The target is the EngA-type G domain of the GTPase Der from Chromobacterium violaceum.

Target sequence: PKFAVIGRPNVGKSTLVNAILGEERVIAFDQAGTTRDSIYIDFEREGHTYTIIDTAGVRRRAKVNEMLEKFSVIKTMKAIEDANVAVLVLDAQLDISEQDATIAGFALEAGRALVVAVNKWDNLDGEQKENVRREIARKLNFLDFAKFHYISAIEGRGVADLFKSIDEAYRAAM

Starting minibinder sequence: MDLARVLVELFKEAKERDPDITPDEAVAFLKANLSRFGGRASEIDWYTDTAENRQILFDFLLKIYRRRQ

Predicted complex (target, then binder):
């Protein structure tokens, strides 16, 4: 299956992509047409071939962070159209923003299956975790049917379960 | 209602009024009508700051519109 890693800047998209790719055998990667397009990465995991659409290609040739951030949203639209499954990354340490909701909304309106990865979860105490859950329920209430995974991308924690949800979402969309 | 859903609904209105609407006309319609849902035109300025970006947004919304016909 092809899945897009989407989310506003600096939520840990690149860290998650790196954690997913970890020791996996990367088969190929290609930059689409321009230096501002997302990176498509083919890899093998447990005998299956996957494609990640990496919208976080921030280290890729960007000269102006503000311009790259704006084009990242455009990359998100293109990635959503190309993907079977959208993986929305949220930063548990940050407030849920209108941009998070908008990105999720575009994926849903486009008819893509959605899986949510709430990153940086291990750094929170119980009150902070409760606050994140309240914020998600309030600001992302239209996502109550989506599978949520509370992960630590830098530690690799929760990534295997995330793949299970990606596979399930892909099959349900078929 | 989130911004994406608002844009989808407004785009539907725009297409129903003018099936031949152009990308620039559609973006103008979206910006002019966001306030009906509590939004502001500035919320999509940088999605629509270039002709290329306006075309990308238009094509995205058009695909959704066509899929739902």
């Amino acid at each position: 299956p092809k899945f897009a890693v989407i989310g506003r800047p600096n939520v840990g998209k690149s860290t998650l992509v790196n954690a997913i790719l970890g020791e996996e055998r990367v088969i190929a990667f290609d930059q689409a047409g321009t230096t501002r397009d997302s990176i498509y990465i083919d890899f093998e995991r447990e005998g299956h071939t996957y494609t990640i659409i990496d919208t976080a290609g921030v280290r890729r040739r960007a000269k102006v962070n503000e311009m790259l951030e704006k084009f990242s949203v455009i990359k998100t639209m293109k990635a959503i159209e190309d993907a079977n499954v959208a993986v929305l990354v949220l930063d548990a340490q940050l407030d849920i923003s209108e941009q998070d909701a908008t990105i999720a909304g575009f994926a849903l309106e486009a008819g893509r299956a959605l899986v949510v990865a709430v990153n940086k979860w291990d750094n929170l105490d119980g009150e902070q975790k409760e606050n994140v859950r309240r914020e998600i329920a309030r600001k992302l209430n239209f996502l109550d049917f989506a599978k949520f995974h509370y992960i630590s991308a830098i530690e690799g924690r929760g990534v295997a379960d995330l793949f299970k949800s990606i596979d399930e979402a892909y099959r349900a969309a078929m | 209602m989130d911004l994406a859903r608002v844009l989808v609904e407004l785009f539907k209105e725009a297409k129903e009024r003018d099936p031949d609407i152009t990308p620039d006309e559609a973006v103008a319609f979206l910006k002019a009508n966001l306030s009906r849902f509590g939004g502001r035109a500035s919320e999509i300025d940088w999605y629509t700051d270039t002709a290329e970006n306006r075309q990308i947004l238009f094509d995205f919304l058009l695909k959704i519109y066509r899929r739902r016909q």

All the structures here are computed, and the effects on binding are estimates drawn from them, untested by experiment.

We begin with R5D, in the binder's first helix, and it is expected to hurt binding badly. In the starting design, R5 rests against the target's E109 and forms a salt bridge with it. With aspartate there, the binder can no longer be placed on the target with any confidence. A likely reason is that a negative charge now faces another negative charge, turning attraction into repulsion. The starting design remains the running best.

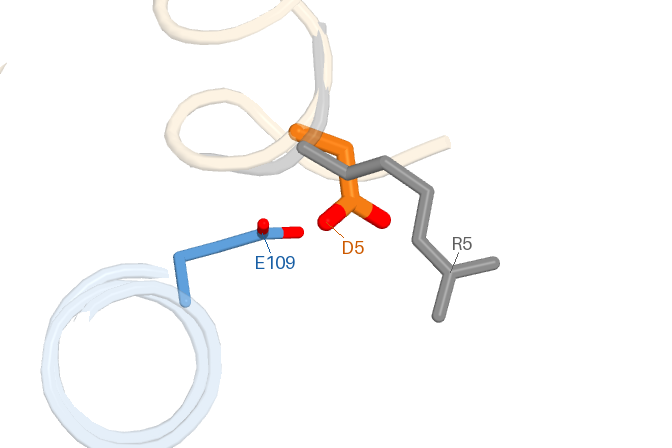
R5D beside target E109, with the old side chain in gray, the new one in orange and the target's residues in blue. Here and below, any dashes link polar atoms that lie close in one sampled model; the text goes by what most predictions agree on, which may be fewer bonds.

Next is F60A, in the binder's fourth helix. This design is far inferior by the score. The phenylalanine reaches across a broad, mostly hydrophobic patch of the target, made of M77, I80, E81, F106 and A110. Alanine offers only a methyl group, and no reliable bound arrangement emerges. The patch probably needs a substantial nonpolar side chain to cover it, and F60 stays.

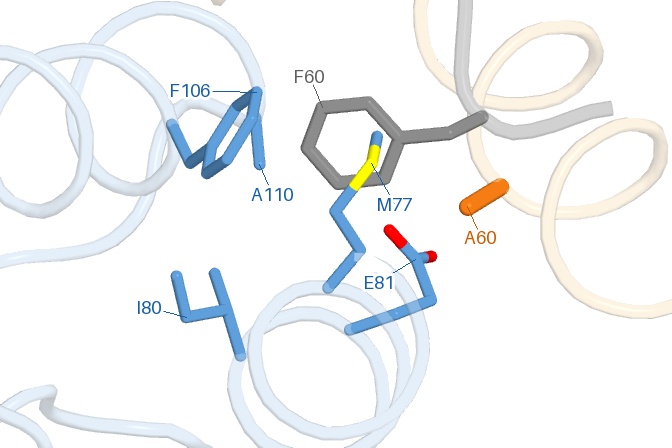
F60A with target residues M77, I80, E81, F106 and A110.

For D2T, in the loop at the binder's N terminus, the predicted effect is positive. Aspartate and threonine both lie against the target's F142, so the contacts alone do not explain the gain. One possibility is that a neutral side chain with a methyl group is a better neighbor for an aromatic ring than a carboxylate, which prefers to stay in water. We carry T2 forward in the new running best.

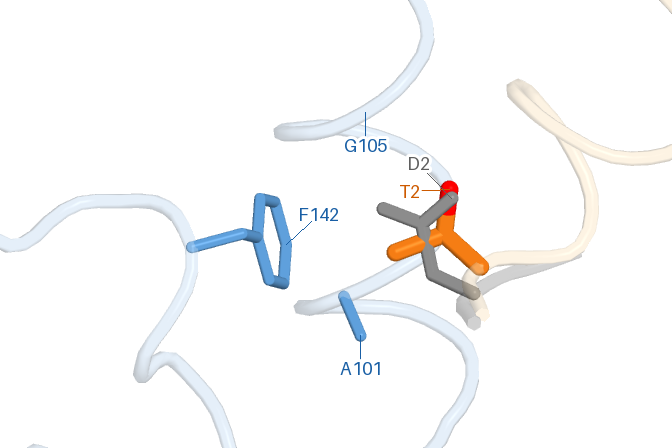
D2T with A101, G105 and F142 of the target.

Back in the fourth helix, I56A is expected to help. The isoleucine touches the target's I74 and K78, while alanine keeps only I74. Its neighbors on the binder also change partners: N53 moves from target I74 to V73, and L57 from target M77 to F106. This suggests that the smaller side chain lets the helix settle differently against the target, so that less bulk can mean a better fit. A56 joins T2 in the running best.

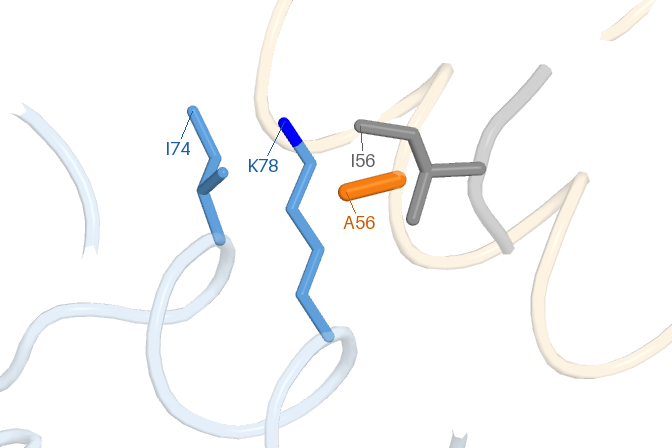
I56A alongside target residues I74 and K78.

Now we return to binder position 60 with F60L, and the predicted effect is neutral. Leucine still reaches the target's M77, I80, E81 and F106. It loses A110, but its backbone makes a hydrogen bond to E81, and the binder's Y47 and A56 both pick up target M77. Set beside the alanine result, this implies that hydrophobic bulk matters more here than an aromatic ring. The running best keeps phenylalanine.

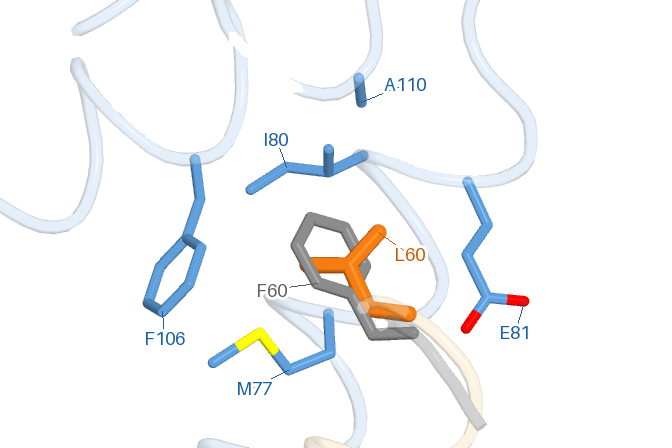
F60L among the target's M77, I80, E81, F106 and A110.

N53L, earlier in the same helix, comes out about level with the running best. Asparagine touches the target's V73, and leucine extends that to K70 and I74. The binder's D49 also gains a salt bridge to target K70, but its W46 loses touch with target F71 and Q99. The gains in one place may simply offset the losses in another. We stay with N53.

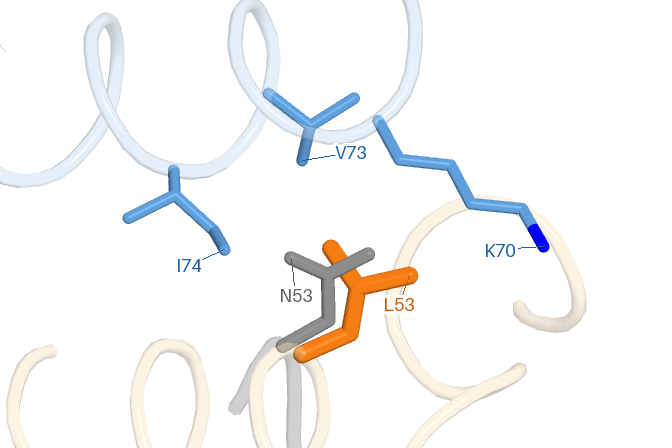
N53L with target residues K70, V73 and I74.

The next design puts A4H in the first helix, and the predicted effect is strongly negative. Alanine sits against the target's G105 and F106, where the glycine's lack of a side chain allows a close approach. Histidine keeps those contacts and reaches target E109 too. However, the binder's R5 loses both its packing and its salt bridge with E109, and its Y47 comes away from target V73. The ring seems too large for the space, disturbing the interface around it, and A4 is retained.

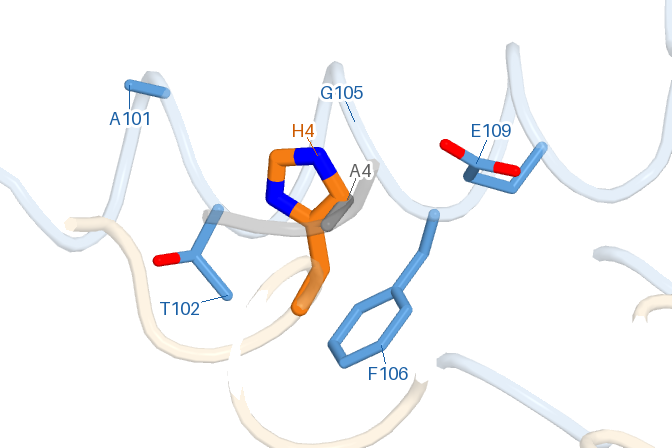
A4H with the target's A101, T102, G105, F106 and E109.

What about R68K, near the end of the fourth helix? It is inferior to the running best by the score. Arginine makes a salt bridge with the target's E109 and also a hydrogen bond to that residue's backbone. Lysine preserves only the salt bridge. Positive charge alone therefore appears insufficient, perhaps because arginine's longer reach and branched guanidinium group let it serve side chain and backbone together. We keep R68.

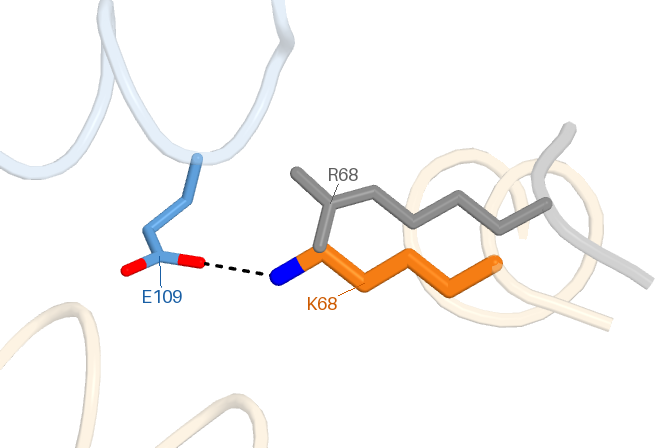
R68K next to E109 of the target.

In the binder's third helix, E43M is expected to make little difference. The glutamate lies near the target's E98, a pairing of like charges. Methionine removes that pairing but finds no lasting contact of its own. The repulsion may be weak to begin with, as it can be when water screens the charges, and the replacement is not carried forward.

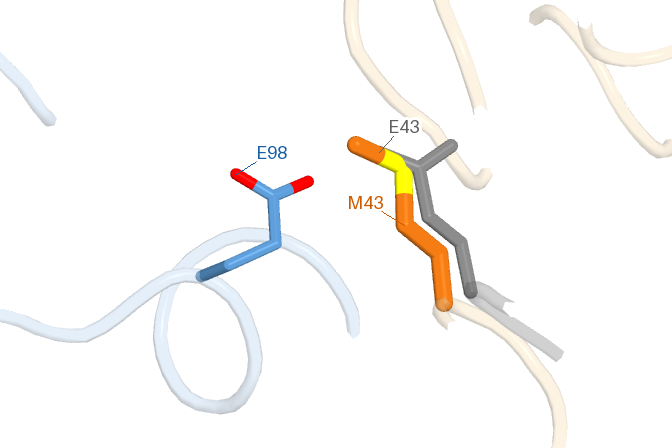
E43M and target residue E98.

With I64L, in the fourth helix, the predicted effect is negative. Both side chains lie against the target's E109 and A110. Elsewhere, the binder's E43 is no longer close to target E98, which hardly sounds harmful, so the contacts leave this result unexplained. Isoleucine branches nearer the backbone than leucine does, and that shape may fit this spot better. I64 remains.

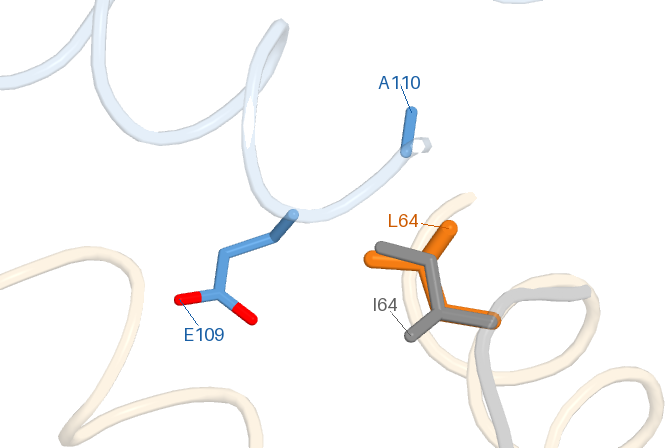
I64L beside target residues E109 and A110.

Y47L, in the third helix, gives a design that is superior by the score. Tyrosine touches the target's F71, V73, T102 and F106, whereas leucine keeps just V73 and F106. Around it, the binder's W46 takes up target T102, its E52 comes against target R36, and its E43 is no longer near target E98. A compact nonpolar side chain may suit this hydrophobic surface while leaving its neighbors room to settle. The running best now carries D2T+I56A+Y47L.

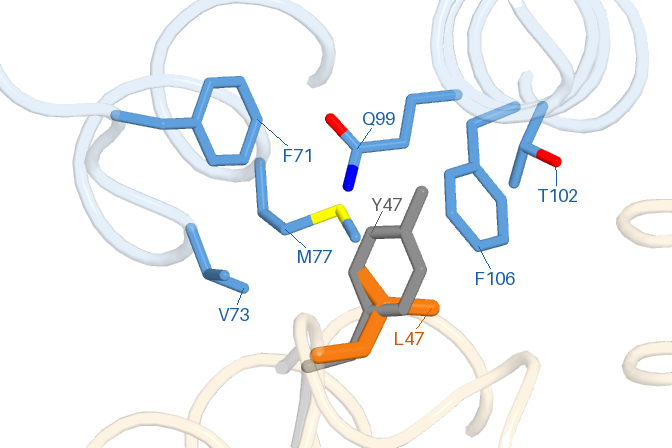
Y47L with the target's F71, V73, M77, Q99, T102 and F106.

We revisit the first helix with A4L, which is expected to hurt a great deal. Like histidine, leucine adds target E109 to the contacts with G105 and F106. The binder's L7 loses target F106, and its E52 loses both packing and a salt bridge with target R36. Binder L57 does gain target M77, but binder E43 is again near the like charge of target E98. Since chemically different residues both fare so poorly here, size is the likely problem. Alanine stays.

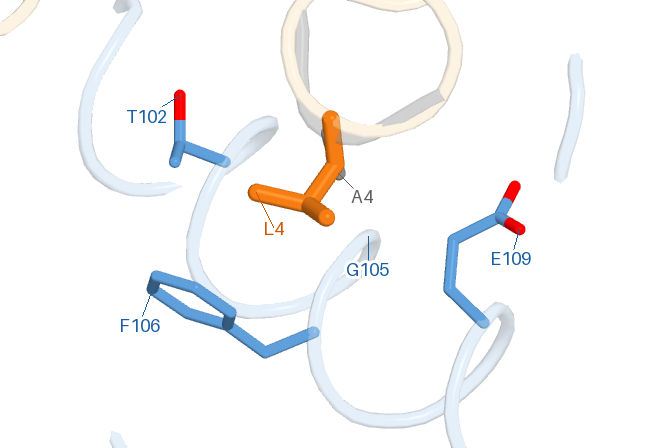
A4L with target residues T102, G105, F106 and E109.

One position along, R5Y leaves predicted binding essentially unchanged. Tyrosine still leans on the target's E109, although the salt bridge is gone. This helps us interpret R5D: the salt bridge seems dispensable when a large neutral side chain maintains the packing, whereas aspartate is both short and negatively charged. The running best retains R5.

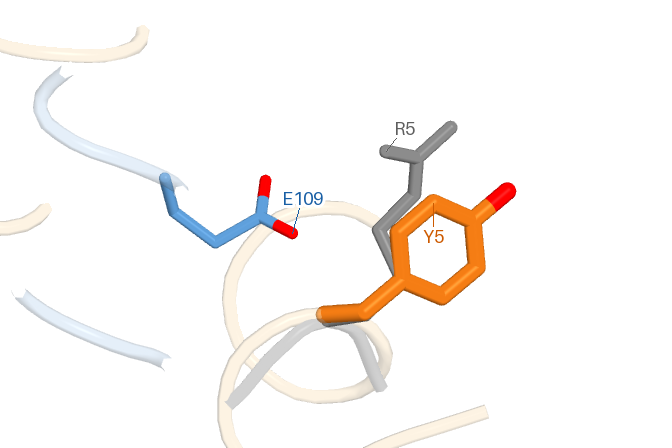
R5Y alongside the target's E109.

K63G, in the fourth helix, is neither superior nor inferior by the score. Lysine lies against the target's E81 and forms a salt bridge with it, while glycine has no persistent contact with the target. The ion pair may bring little net benefit, since charged groups give up some favorable contact with water when they meet. K63 stays in place.

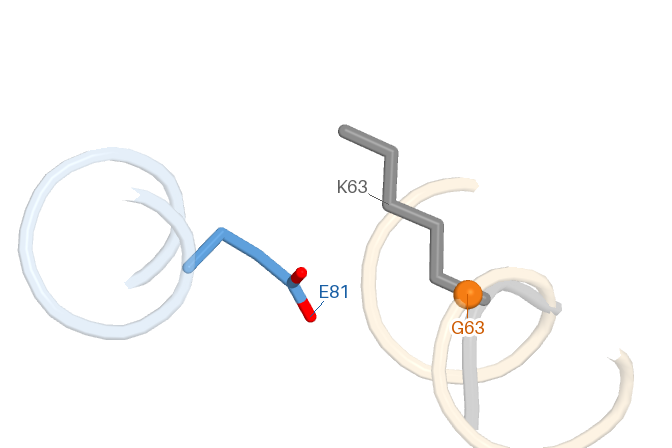
K63G with target residue E81.

Moving to a binder loop, we try G39R, and the predicted effect is negligible. Glycine has no regular partner on the target, while arginine reaches E98 there and forms a salt bridge. Meanwhile, the binder's E52 loses its packing against target R36. That loss, or the cost of restraining a long flexible side chain, could cancel the new attraction. We keep glycine.

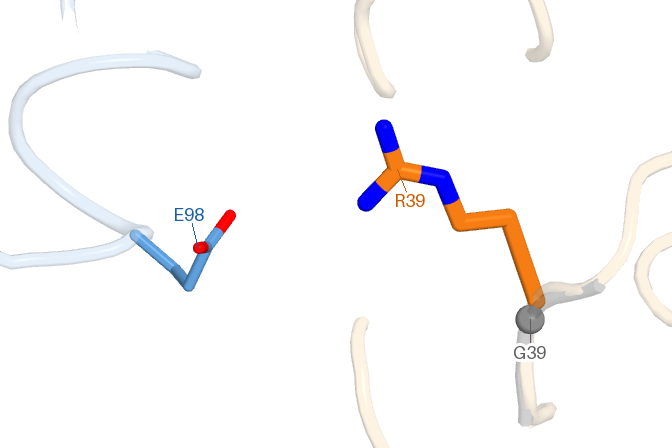
G39R and E98 of the target.

R67E reverses a charge in the fourth helix, and it is expected neither to help nor to hurt. Arginine donates a hydrogen bond to the backbone of target A110, but it also sits near the positive charge of target R112. Glutamate only grazes those residues. In addition, the binder's K63 now lies near R112, and its E52 stops packing against target R36. Relief of the original repulsion plausibly balances these costs, and the running best is unchanged.

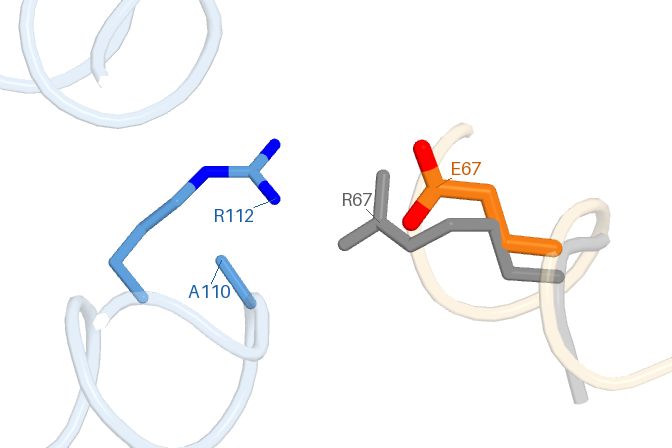
R67E with target residues A110 and R112.

L57S, also in the fourth helix, roughly ties with the running best by the score. Leucine touches the target's F106, whereas the small polar serine only brushes the target's V73 and M77. The binder's A4, L7, L47 and F60 also meet F106, which may be why this particular hydrophobic contact can be spared. The replacement is not adopted.

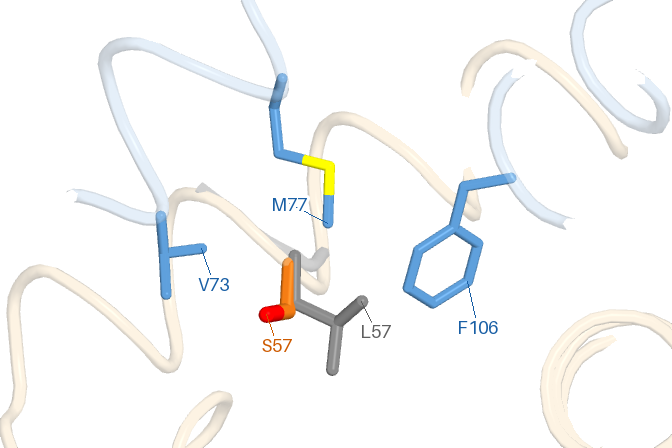
L57S with the target's V73, M77 and F106.

The best design overall is therefore D2T+I56A+Y47L. It is far superior to the starting design by the score, and its interface is predicted with confidence.

Its sequence is: MTLARVLVELFKEAKERDPDITPDEAVAFLKANLSRFGGRASEIDWLTDTAENRQALFDFLLKIYRRRQ

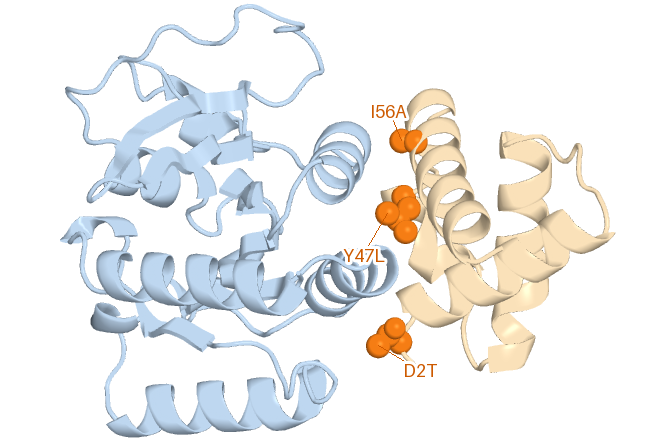
The whole final complex, with the target in pale blue, the binder in pale orange and the side chains that differ from the start as orange spheres.

So what does this target want from a binder? The predictions favor well-fitted nonpolar coverage of the target helices bearing V73, I74, M77, I80 and F106. Binder position 60 needs a substantial hydrophobic side chain, with phenylalanine and leucine about equal and alanine far behind. Around it, less bulk can be better: leucine is preferred to tyrosine at 47, and alanine to isoleucine at 56. Binder position 4, facing target G105 and F106, should stay small, and at position 2, beside target F142, threonine is favored over aspartate.

Around the target's E109 and A110, the predictions favor isoleucine at binder position 64 and arginine at 68, where even conservative replacements are expected to hurt. Binder position 5 accepts arginine or tyrosine against E109. The replacements tried at binder positions 39, 43, 53, 57, 63 and 67 make little computed difference, even when they add or remove a salt bridge. The main things to avoid, according to the predictions, are aspartate at position 5, added bulk at position 4 and a side chain at position 60 too small to cover its hydrophobic patch.